# Side-chain substitutions in an antibody Fv modelled against 5-carboxymethyl-2-hydroxymuconate isomerase

The binder covers a surface formed by two helical stretches and neighbouring loops of 5-carboxymethyl-2-hydroxymuconate isomerase from Pseudomonadota. Small helical side chains lie there alongside polar and charged ones. All structures and effects are computed, and none has been confirmed by experiment.

Target sequence: MPHLIIEYSPGLFQPDDLAPTLAEANAALVASGAIQKEADLKSRMIALDTIRVGTEDALRGFVYAQLRVLPGRSEETRAAMTACVADVLRKRCGRPPGMQVQLSVEIVEMERASYVKEVL

Starting Fv: VH: QVQLVESGPALVKPTQTLTLTCSFSGFSLSTSVVEISWIRQPPGKALEWLALILTSDTKRYSSSLKTRLTISKDTSKSQVVLTMTNMDPVDTATYYCARKDYGVSPGSRGRELWGRGTLVTVSS VL: QPVLTQPPSASGTPGQRVTISCSGSSSDLEFLSVSWYQQVPGTAPKLLIYGNDDRPSGVPDRFSGSKSATSASLAISGLQSEDEADYYCAANVISGGIQRVFGGGTKLTVL

Predicted starting complex, target first:
Amino acid sequence: MPHLIIEYSPGLFQPDDLAPTLAEANAALVASGAIQKEADLKSRMIALDTIRVGTEDALRGFVYAQLRVLPGRSEETRAAMTACVADVLRKRCGRPPGMQVQLSVEIVEMERASYVKEVL
Amino acid sequence: QVQLVESGPALVKPTQTLTLTCSFSGFSLSTSVVEISWIRQPPGKALEWLALILTSDTKRYSSSLKTRLTISKDTSKSQVVLTMTNMDPVDTATYYCARKDYGVSPGSRGRELWGRGTLVTVSS
Amino acid sequence: QPVLTQPPSASGTPGQRVTISCSGSSSDLEFLSVSWYQQVPGTAPKLLIYGNDDRPSGVPDRFSGSKSATSASLAISGLQSEDEADYYCAANVISGGIQRVFGGGTKLTVL
């Protein structure tokens, strides 16, 4: 049931780094103990073409991750989960010369009553 | 075949620093997503987790022992090292290393492997 | 300090079903992944159950796990003399950081 969605601006990840980044992020989350069944953790990276950071004409980029989980985990558990993802992205995210890069990671709790999960 | 072997001194005096090495073969830290953990067991007592390191270099420590422990890895030597400072007779235990491989099916026999353990006695 | 509590001992006769409980000190196991280990004296622990209720390859199906929001259980059906061992539950809990915690262990005696 957990979904990890990582969006990033141009130039922050090379194609060969995408699969290893997801493997490390999933391993870190499973190793934290906050994921009951490892196969339920579904993760992806989304390359963005069109971005804007603020109003100033400056060289800027970002990587943003949203971890969608069902409700009920403690505040401390949710913070540990976002920290796990942030640590991986901090390590893996590129720093193009002259670009300020912002990293953000958050939990979004899903509504249990309207969530459907099946194995097809 | 994957193997883990713990090595270190059998006898340590109080206040000394213990250094334990987990040596492994049959896999590489550079090509897999792996966790190496250290667990100890005092004679006749329960298992106690000490620390872990992931191939990403993420490190976790037991909160009660955190100030005494350091874990590191040497990918080229296929080793993970644990140091524990200020040893005391209550630290007498069998020390195990264990590997969990996140790239392998969680139900497979190779997913989680333990070394045979090494007994460390802390005595004057 | 996070604690997983198990009964210190359990017993049964061959052929019977035995359960061993595991509960958390701060109570909520709902989102945890509980594992169970068997330790025969003089040997390293061996994984019996992972992910609350899954068996690794090679573990007999008479070993089963279950978990509720407040506790986890290991069940051994068709008890055999070789099942005499120590049994540990384990989970990663978040309390002042990520901690791997083992229960205190249960000594199972086969009468």

Binder residues carry the prefix H: (heavy chain) or L: (light chain), and target residues carry none. Numbering is sequential along each chain.

In the starting model, the heavy chain lies against the helix from Ala23 to Ala31. CDR-L1 and CDR-L2 meet Gln36, Lys37, Gly72, Arg73 and Arg112, while CDR-L3 reaches the helix bearing Glu76, Thr77 and Ala80. This design is the first lead, and each variant is built on and compared with the current lead.

## 1. L:Ser95

The substitution is L:serine 95 to leucine, at a CDR-L3 position that only grazes Glu76. The mutant is predicted to bind the target about as well as the current lead, which stays in place.

Leucine remains just as marginal, so its added hydrophobic surface probably finds little to cover. The hydrogen bonds from the H:Ser56 backbone to Lys91 and from L:Lys67 to Gln36 disappear at no evident cost.

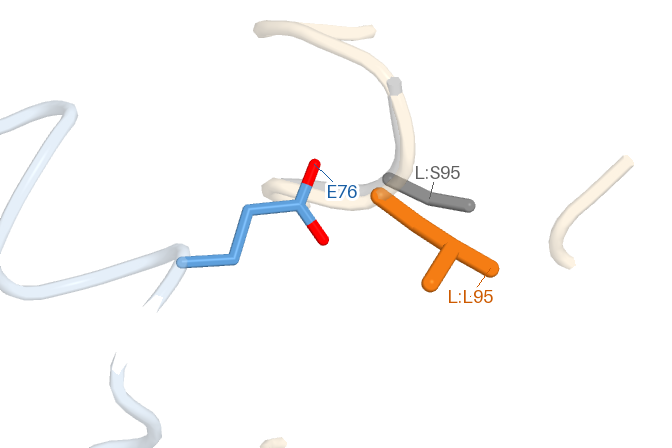
L:serine 95 to leucine beside Glu76, with the old side chain in gray, the new one in orange and the target in blue. Dashes in these pictures mark polar contacts in a single prediction; the description keeps to bonds found in a majority of the models.

## 2. L:Ser33, L:Asn92 and L:Ile94

This variant combines L:serine 33 to arginine, L:asparagine 92 to glutamate and L:isoleucine 94 to asparagine. The serine and asparagine hydrogen-bond to the backbones of Gln36 and Ala31, respectively, and the isoleucine rests on Glu76, Thr77 and Ala80. Predicted binding is severely impaired, and the variant is dropped.

The model finds no reliable placement on the target. Introducing charges beside the target backbone while removing a hydrophobic contact could explain this, but the effects cannot be separated.

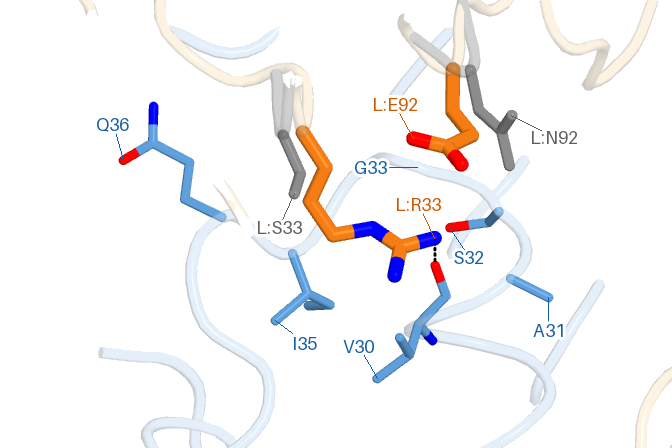
L:serine 33 to arginine and L:asparagine 92 to glutamate, with Ala31, Ser32, Gly33 and Gln36.

## 3. H:Thr55, L:Ile94 and L:Ser95

The substitutions are H:threonine 55 to serine, L:isoleucine 94 to valine and L:serine 95 to leucine. Only the isoleucine makes substantial contact, along the Glu76 helix. The binder is expected to hold the target more avidly, and all three changes enter the lead.

Valine covers the same residues with one carbon fewer, H:Ser55 has no persistent contact, and L:Leu95 stays peripheral. Because leucine alone was neutral, the gain probably involves another substitution or the combination. The contacts do not explain it.

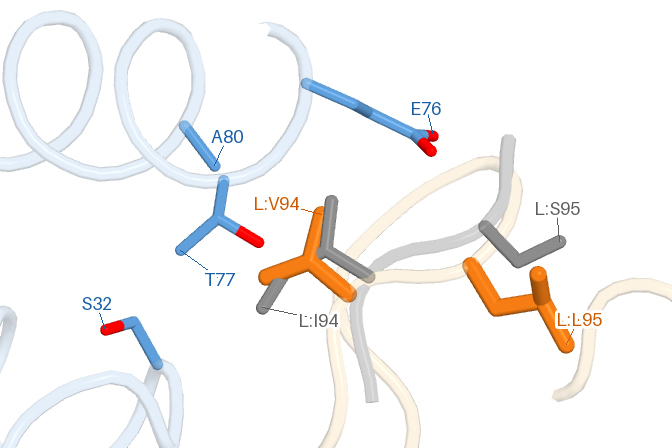
L:isoleucine 94 to valine and L:serine 95 to leucine, with Ser32, Glu76, Thr77 and Ala80.

## 4. H:Tyr102, L:Ser33, L:Gly51 and L:Leu95

Here the changes are H:tyrosine 102 to tryptophan, L:serine 33 to asparagine, L:glycine 51 to valine and L:leucine 95 to tryptophan. The tyrosine covers Ala27, Val30 and Ala31, the serine bonds to Gln36, the glycine backbone bonds to Lys37, and the leucine brushes Glu76. The variant is predicted to bind far worse and is set aside.

No dependable complex emerges. Every substitution adds bulk, so crowding is plausible, although its location is unknown.

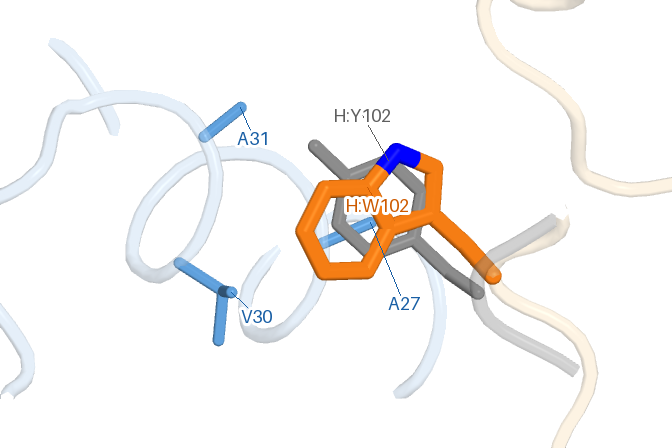
H:tyrosine 102 to tryptophan near Ala27, Val30 and Ala31, with the variant laid onto the earlier design's pose.

## 5. H:Val33, H:Arg109, H:Arg111 and L:Asp28

This variant carries H:valine 33 to isoleucine, H:arginine 109 to glutamine, H:arginine 111 to phenylalanine and L:aspartate 28 to arginine. The valine lightly touches Ala23 and Ala27, and the others make no lasting contact. The variant is predicted to gain affinity and becomes the current lead.

H:Ile33 now sits firmly against both alanines. H:Gln109 hydrogen-bonds to the backbones of Gln36 and Glu38 and lies against Lys37 and Glu38. Its amide can both donate and accept hydrogen bonds, which suits exposed loop backbone. H:Phe111 and L:Arg28 make no stable contact.

Elsewhere, L:Arg100 takes over from L:Asn92 in bonding to the Ala31 backbone. The isoleucine and glutamine are plausible contributors, but neither is tested alone.

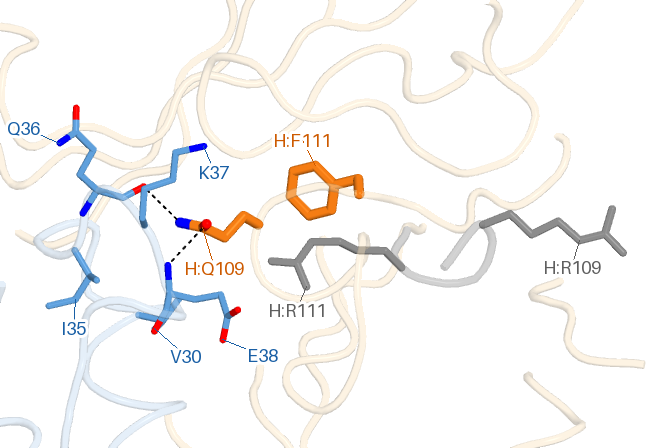
H:arginine 109 to glutamine and H:arginine 111 to phenylalanine near Val30 and Ile35 to Glu38, with the earlier binder laid onto the variant's pose.

## 6. L:Ser33

The single substitution is L:serine 33 to lysine. The serine, in CDR-L1, lies against Gln36 and bonds to its backbone. The mutant is expected to bind less avidly than the current lead and is not kept.

Lysine preserves both interactions, but H:Gln109 loses its bonds to the Gln36 and Glu38 backbones and its packing on Lys37. The longer, charged side chain may disturb the way both chains share this loop. New H:Ser56 contacts with Glu24 and Lys91 apparently do not compensate.

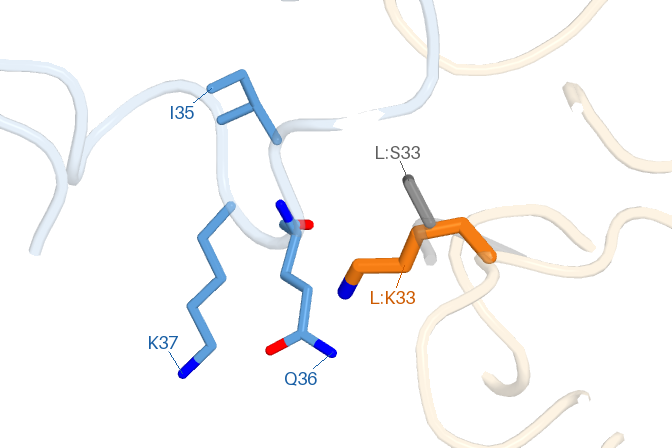
L:serine 33 to lysine beside Ile35, Gln36 and Lys37.

## 7. H:Lys100

The substitution H:lysine 100 to glutamine alters a CDR-H3 residue with no regular target contact. Modelled binding is improved, and the glutamine is carried forward.

Glutamine also stays clear of the target, and the only contact to change is that of L:Asn92 with Gly33, which is lost. Removing the charge may help the loop settle, but the contacts offer no explanation.

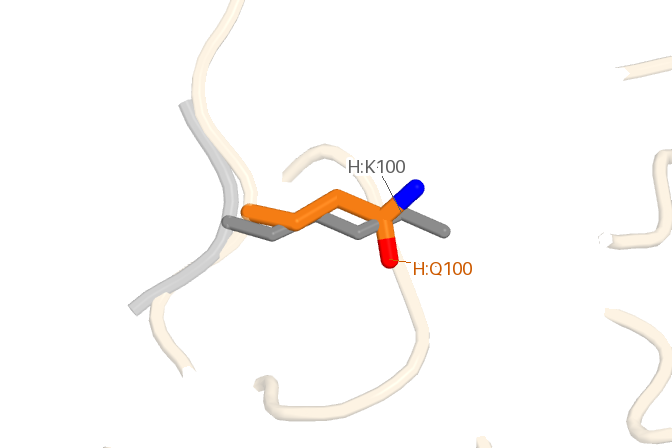
H:lysine 100 to glutamine, with no target residue close enough to be drawn.

## 8. L:Phe31, L:Leu32, L:Ser33 and L:Asn52

The variant combines L:phenylalanine 31 to isoleucine, L:leucine 32 to isoleucine, L:serine 33 to lysine and L:asparagine 52 to tyrosine. The phenylalanine lies across Pro71, Gly72 and Arg73, the serine bonds to Gln36, and the other two skim the Gln36 loop. The binder is expected to bind much less avidly, so the lead is retained.

L:Ile31 makes only glancing contacts, as do L:Ile32 and L:Tyr52. L:Lys33 keeps its hydrogen bond, but H:Gln109 again loses backbone bonds, and H:Tyr102 leaves Ala27. Loss of the flat ring probably adds to the penalty seen with lysine alone.

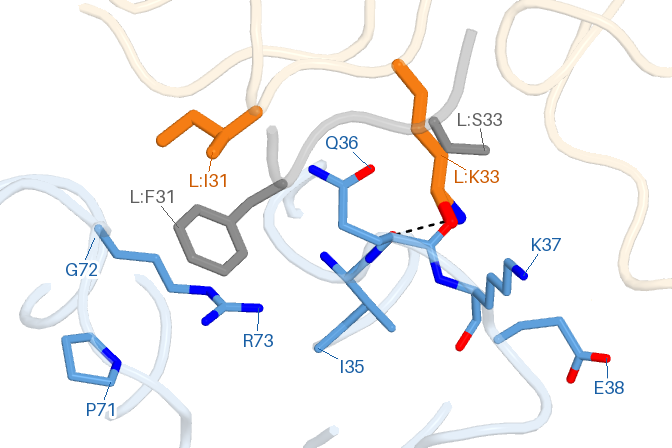
L:phenylalanine 31 to isoleucine and L:serine 33 to lysine, with Ile35 to Glu38 and Pro71 to Arg73.

## 9. H:Tyr102, H:Gln109, L:Ser33 and L:Val94

The substitutions are H:tyrosine 102 to phenylalanine, H:glutamine 109 to arginine, L:serine 33 to glycine and L:valine 94 to isoleucine. The tyrosine and valine each cover a helix. The serine bonds to the Gln36 backbone, and the glutamine to those of Ile35, Gln36 and Glu38. The variant is predicted to bind worse and is discarded.

H:Phe102 keeps the ring contacts, and L:Ile94 additionally reaches Ser32 and Ala34, although L:Ile98 leaves Ala80. H:Arg109 only rests on Glu38, and L:Gly33 scarcely meets Gln36. The lost backbone bonds are the likeliest cause, despite a new bond from L:Asn52 to Gln36.

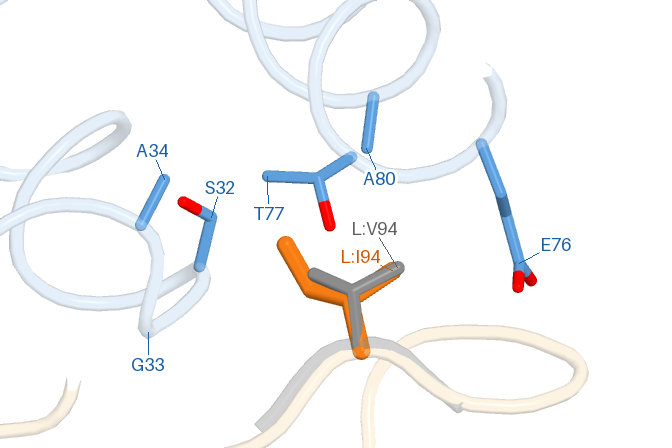
L:valine 94 to isoleucine among Ser32, Gly33, Ala34, Glu76, Thr77 and Ala80.

## 10. L:Glu30, L:Phe31 and L:Asn52

This variant carries L:glutamate 30 to leucine, L:phenylalanine 31 to methionine and L:asparagine 52 to arginine. The glutamate forms a salt bridge with Arg112, the phenylalanine covers the Pro71 loop, and the asparagine brushes Gln36 and Lys37. The variant is predicted to lose much of its affinity and is not adopted.

Its position on the target is too uncertain to assign contacts. Leucine cannot pair with Arg112, methionine lacks a flat face, and arginine would bring positive charge near Lys37. Any of these could contribute.

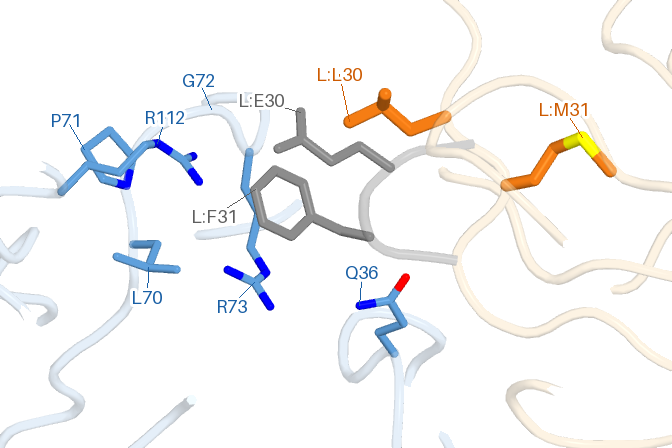
L:phenylalanine 31 to methionine and L:glutamate 30 to leucine near Gln36, Leu70 to Arg73 and Arg112, with the variant laid onto the earlier design's pose.

## 11. H:Ser108, L:Phe31, L:Asn52 and L:Leu95

The changes are H:serine 108 to leucine, L:phenylalanine 31 to valine, L:asparagine 52 to tyrosine and L:leucine 95 to proline. Apart from the phenylalanine on the Pro71 loop, these residues touch the target only lightly. The mutant is expected to bind far less avidly, leaving the lead unchanged.

L:Tyr52 settles against Gln36 and Lys37, and L:Pro95 remains marginal, but neither H:Leu108 nor L:Val31 holds a contact. The Arg112 salt bridge is lost, along with hydrogen bonds from L:Gly51 to Lys37 and L:Lys67 to Gln36. This suggests a wider loosening of the light chain, with no single cause established.

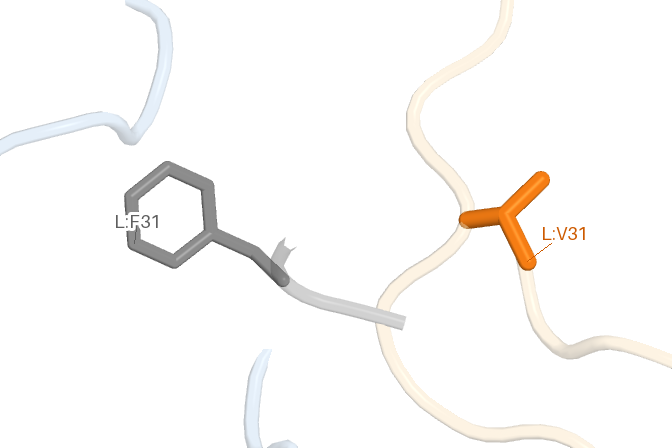
L:phenylalanine 31 to valine, with the earlier binder laid onto the variant's pose and no target residue close enough to be drawn.

## 12. L:Ser33

The substitution L:serine 33 to leucine replaces the hydroxyl that bonds to the Gln36 backbone. Computed binding is greatly impaired, and serine is retained.

Leucine still touches Gln36 but has no polar group to offer it. H:Gln109 also loses Val30 and its bonds to Ile35 and Gln36. Lysine kept the local hydrogen bond and cost less, which suggests that both small size and polarity matter here.

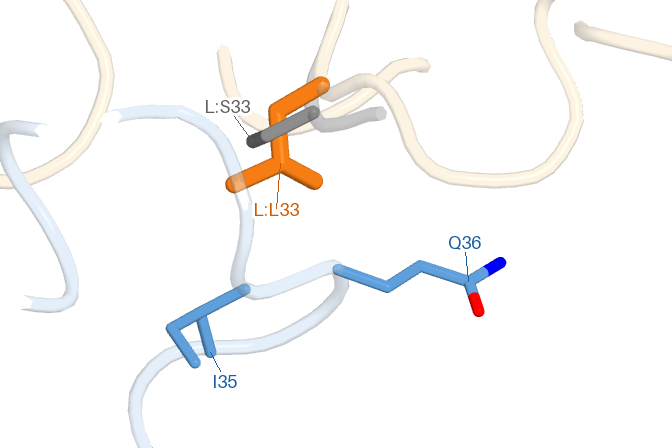
L:serine 33 to leucine beside Ile35 and Gln36.

## 13. H:Tyr102

The substitution is H:tyrosine 102 to valine, where the CDR-H3 ring spans Ala27, Val30 and Ala31. The binder is expected to bind far less avidly, and the change is rejected.

Valine reaches only Ala27, and L:Ile98 loses Ala80. The small side chains of this helix probably leave room for a broad ring, which valine cannot fill.

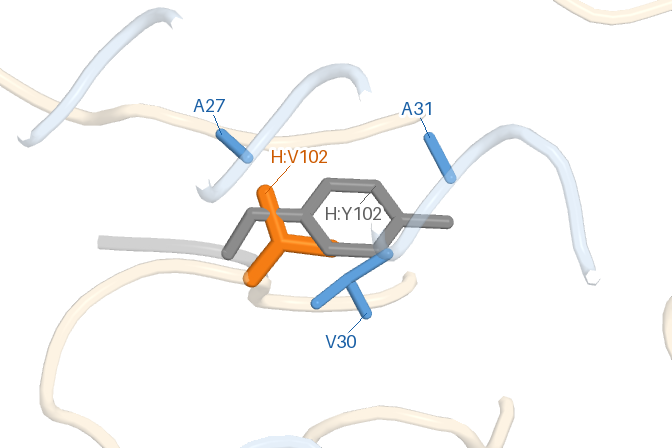
H:tyrosine 102 to valine against Ala27, Val30 and Ala31.

## 14. L:Phe31

The substitution L:phenylalanine 31 to glycine removes the ring from Pro71, Gly72 and Arg73. The variant is predicted to bind worse, and phenylalanine stays.

Glycine forms a backbone-to-backbone hydrogen bond with Gln36, which apparently does not make up for the lost packing. The larger losses with isoleucine, methionine and valine all involve other substitutions, so they do not show that glycine is the better replacement.

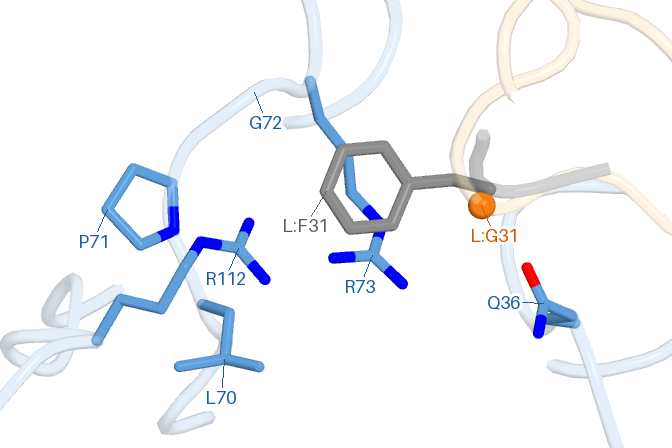
L:phenylalanine 31 to glycine, with Gln36, Leu70 to Arg73 and Arg112.

## Best design

Variant 7 is the best overall, with a confidently modelled interface and much better predicted binding than the start. It carries H:Ile33, H:Ser55, H:Gln100, H:Gln109, H:Phe111, L:Arg28, L:Val94 and L:Leu95.

Final Fv: VH: QVQLVESGPALVKPTQTLTLTCSFSGFSLSTSIVEISWIRQPPGKALEWLALILSSDTKRYSSSLKTRLTISKDTSKSQVVLTMTNMDPVDTATYYCARQDYGVSPGSQGFELWGRGTLVTVSS VL: QPVLTQPPSASGTPGQRVTISCSGSSSRLEFLSVSWYQQVPGTAPKLLIYGNDDRPSGVPDRFSGSKSATSASLAISGLQSEDEADYYCAANVVLGGIQRVFGGGTKLTVL

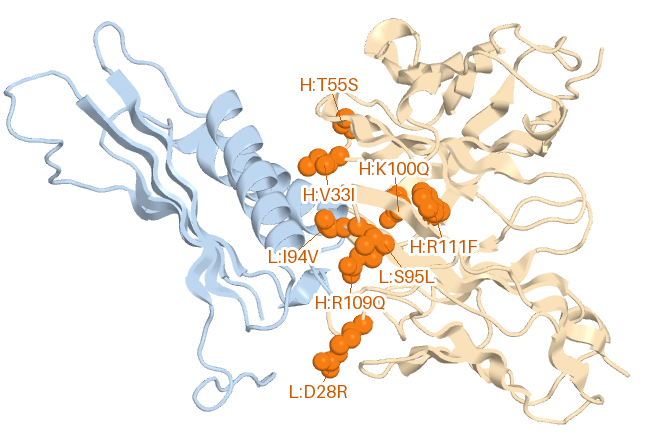
The whole final complex, with the target in pale blue, the binder in pale orange and side chains that differ from the start as orange spheres.

## What the target requires

The predictions favor hydrophobic cover on the helices: an aromatic ring at H:102 over Ala27, Val30 and Ala31, isoleucine at H:33 beside Ala23 and Ala27, and a branched side chain at L:94 on the Glu76 helix. They also favor phenylalanine at L:31 across Pro71 to Arg73.

The loop from Ile35 to Glu38 appears to need neutral polar partners for its backbone, with serine at L:33 and glutamine at H:109. The best model also keeps L:Glu30 paired with Arg112, and L:Asp53 and L:Asp54 with Lys37, though none is tested alone. Away from the target, glutamine is favored over lysine at H:100.

The changes to avoid are enlarging L:33, removing either aromatic ring and disturbing the backbone bonds around Gln36. In these models, new contacts elsewhere do not repay those losses.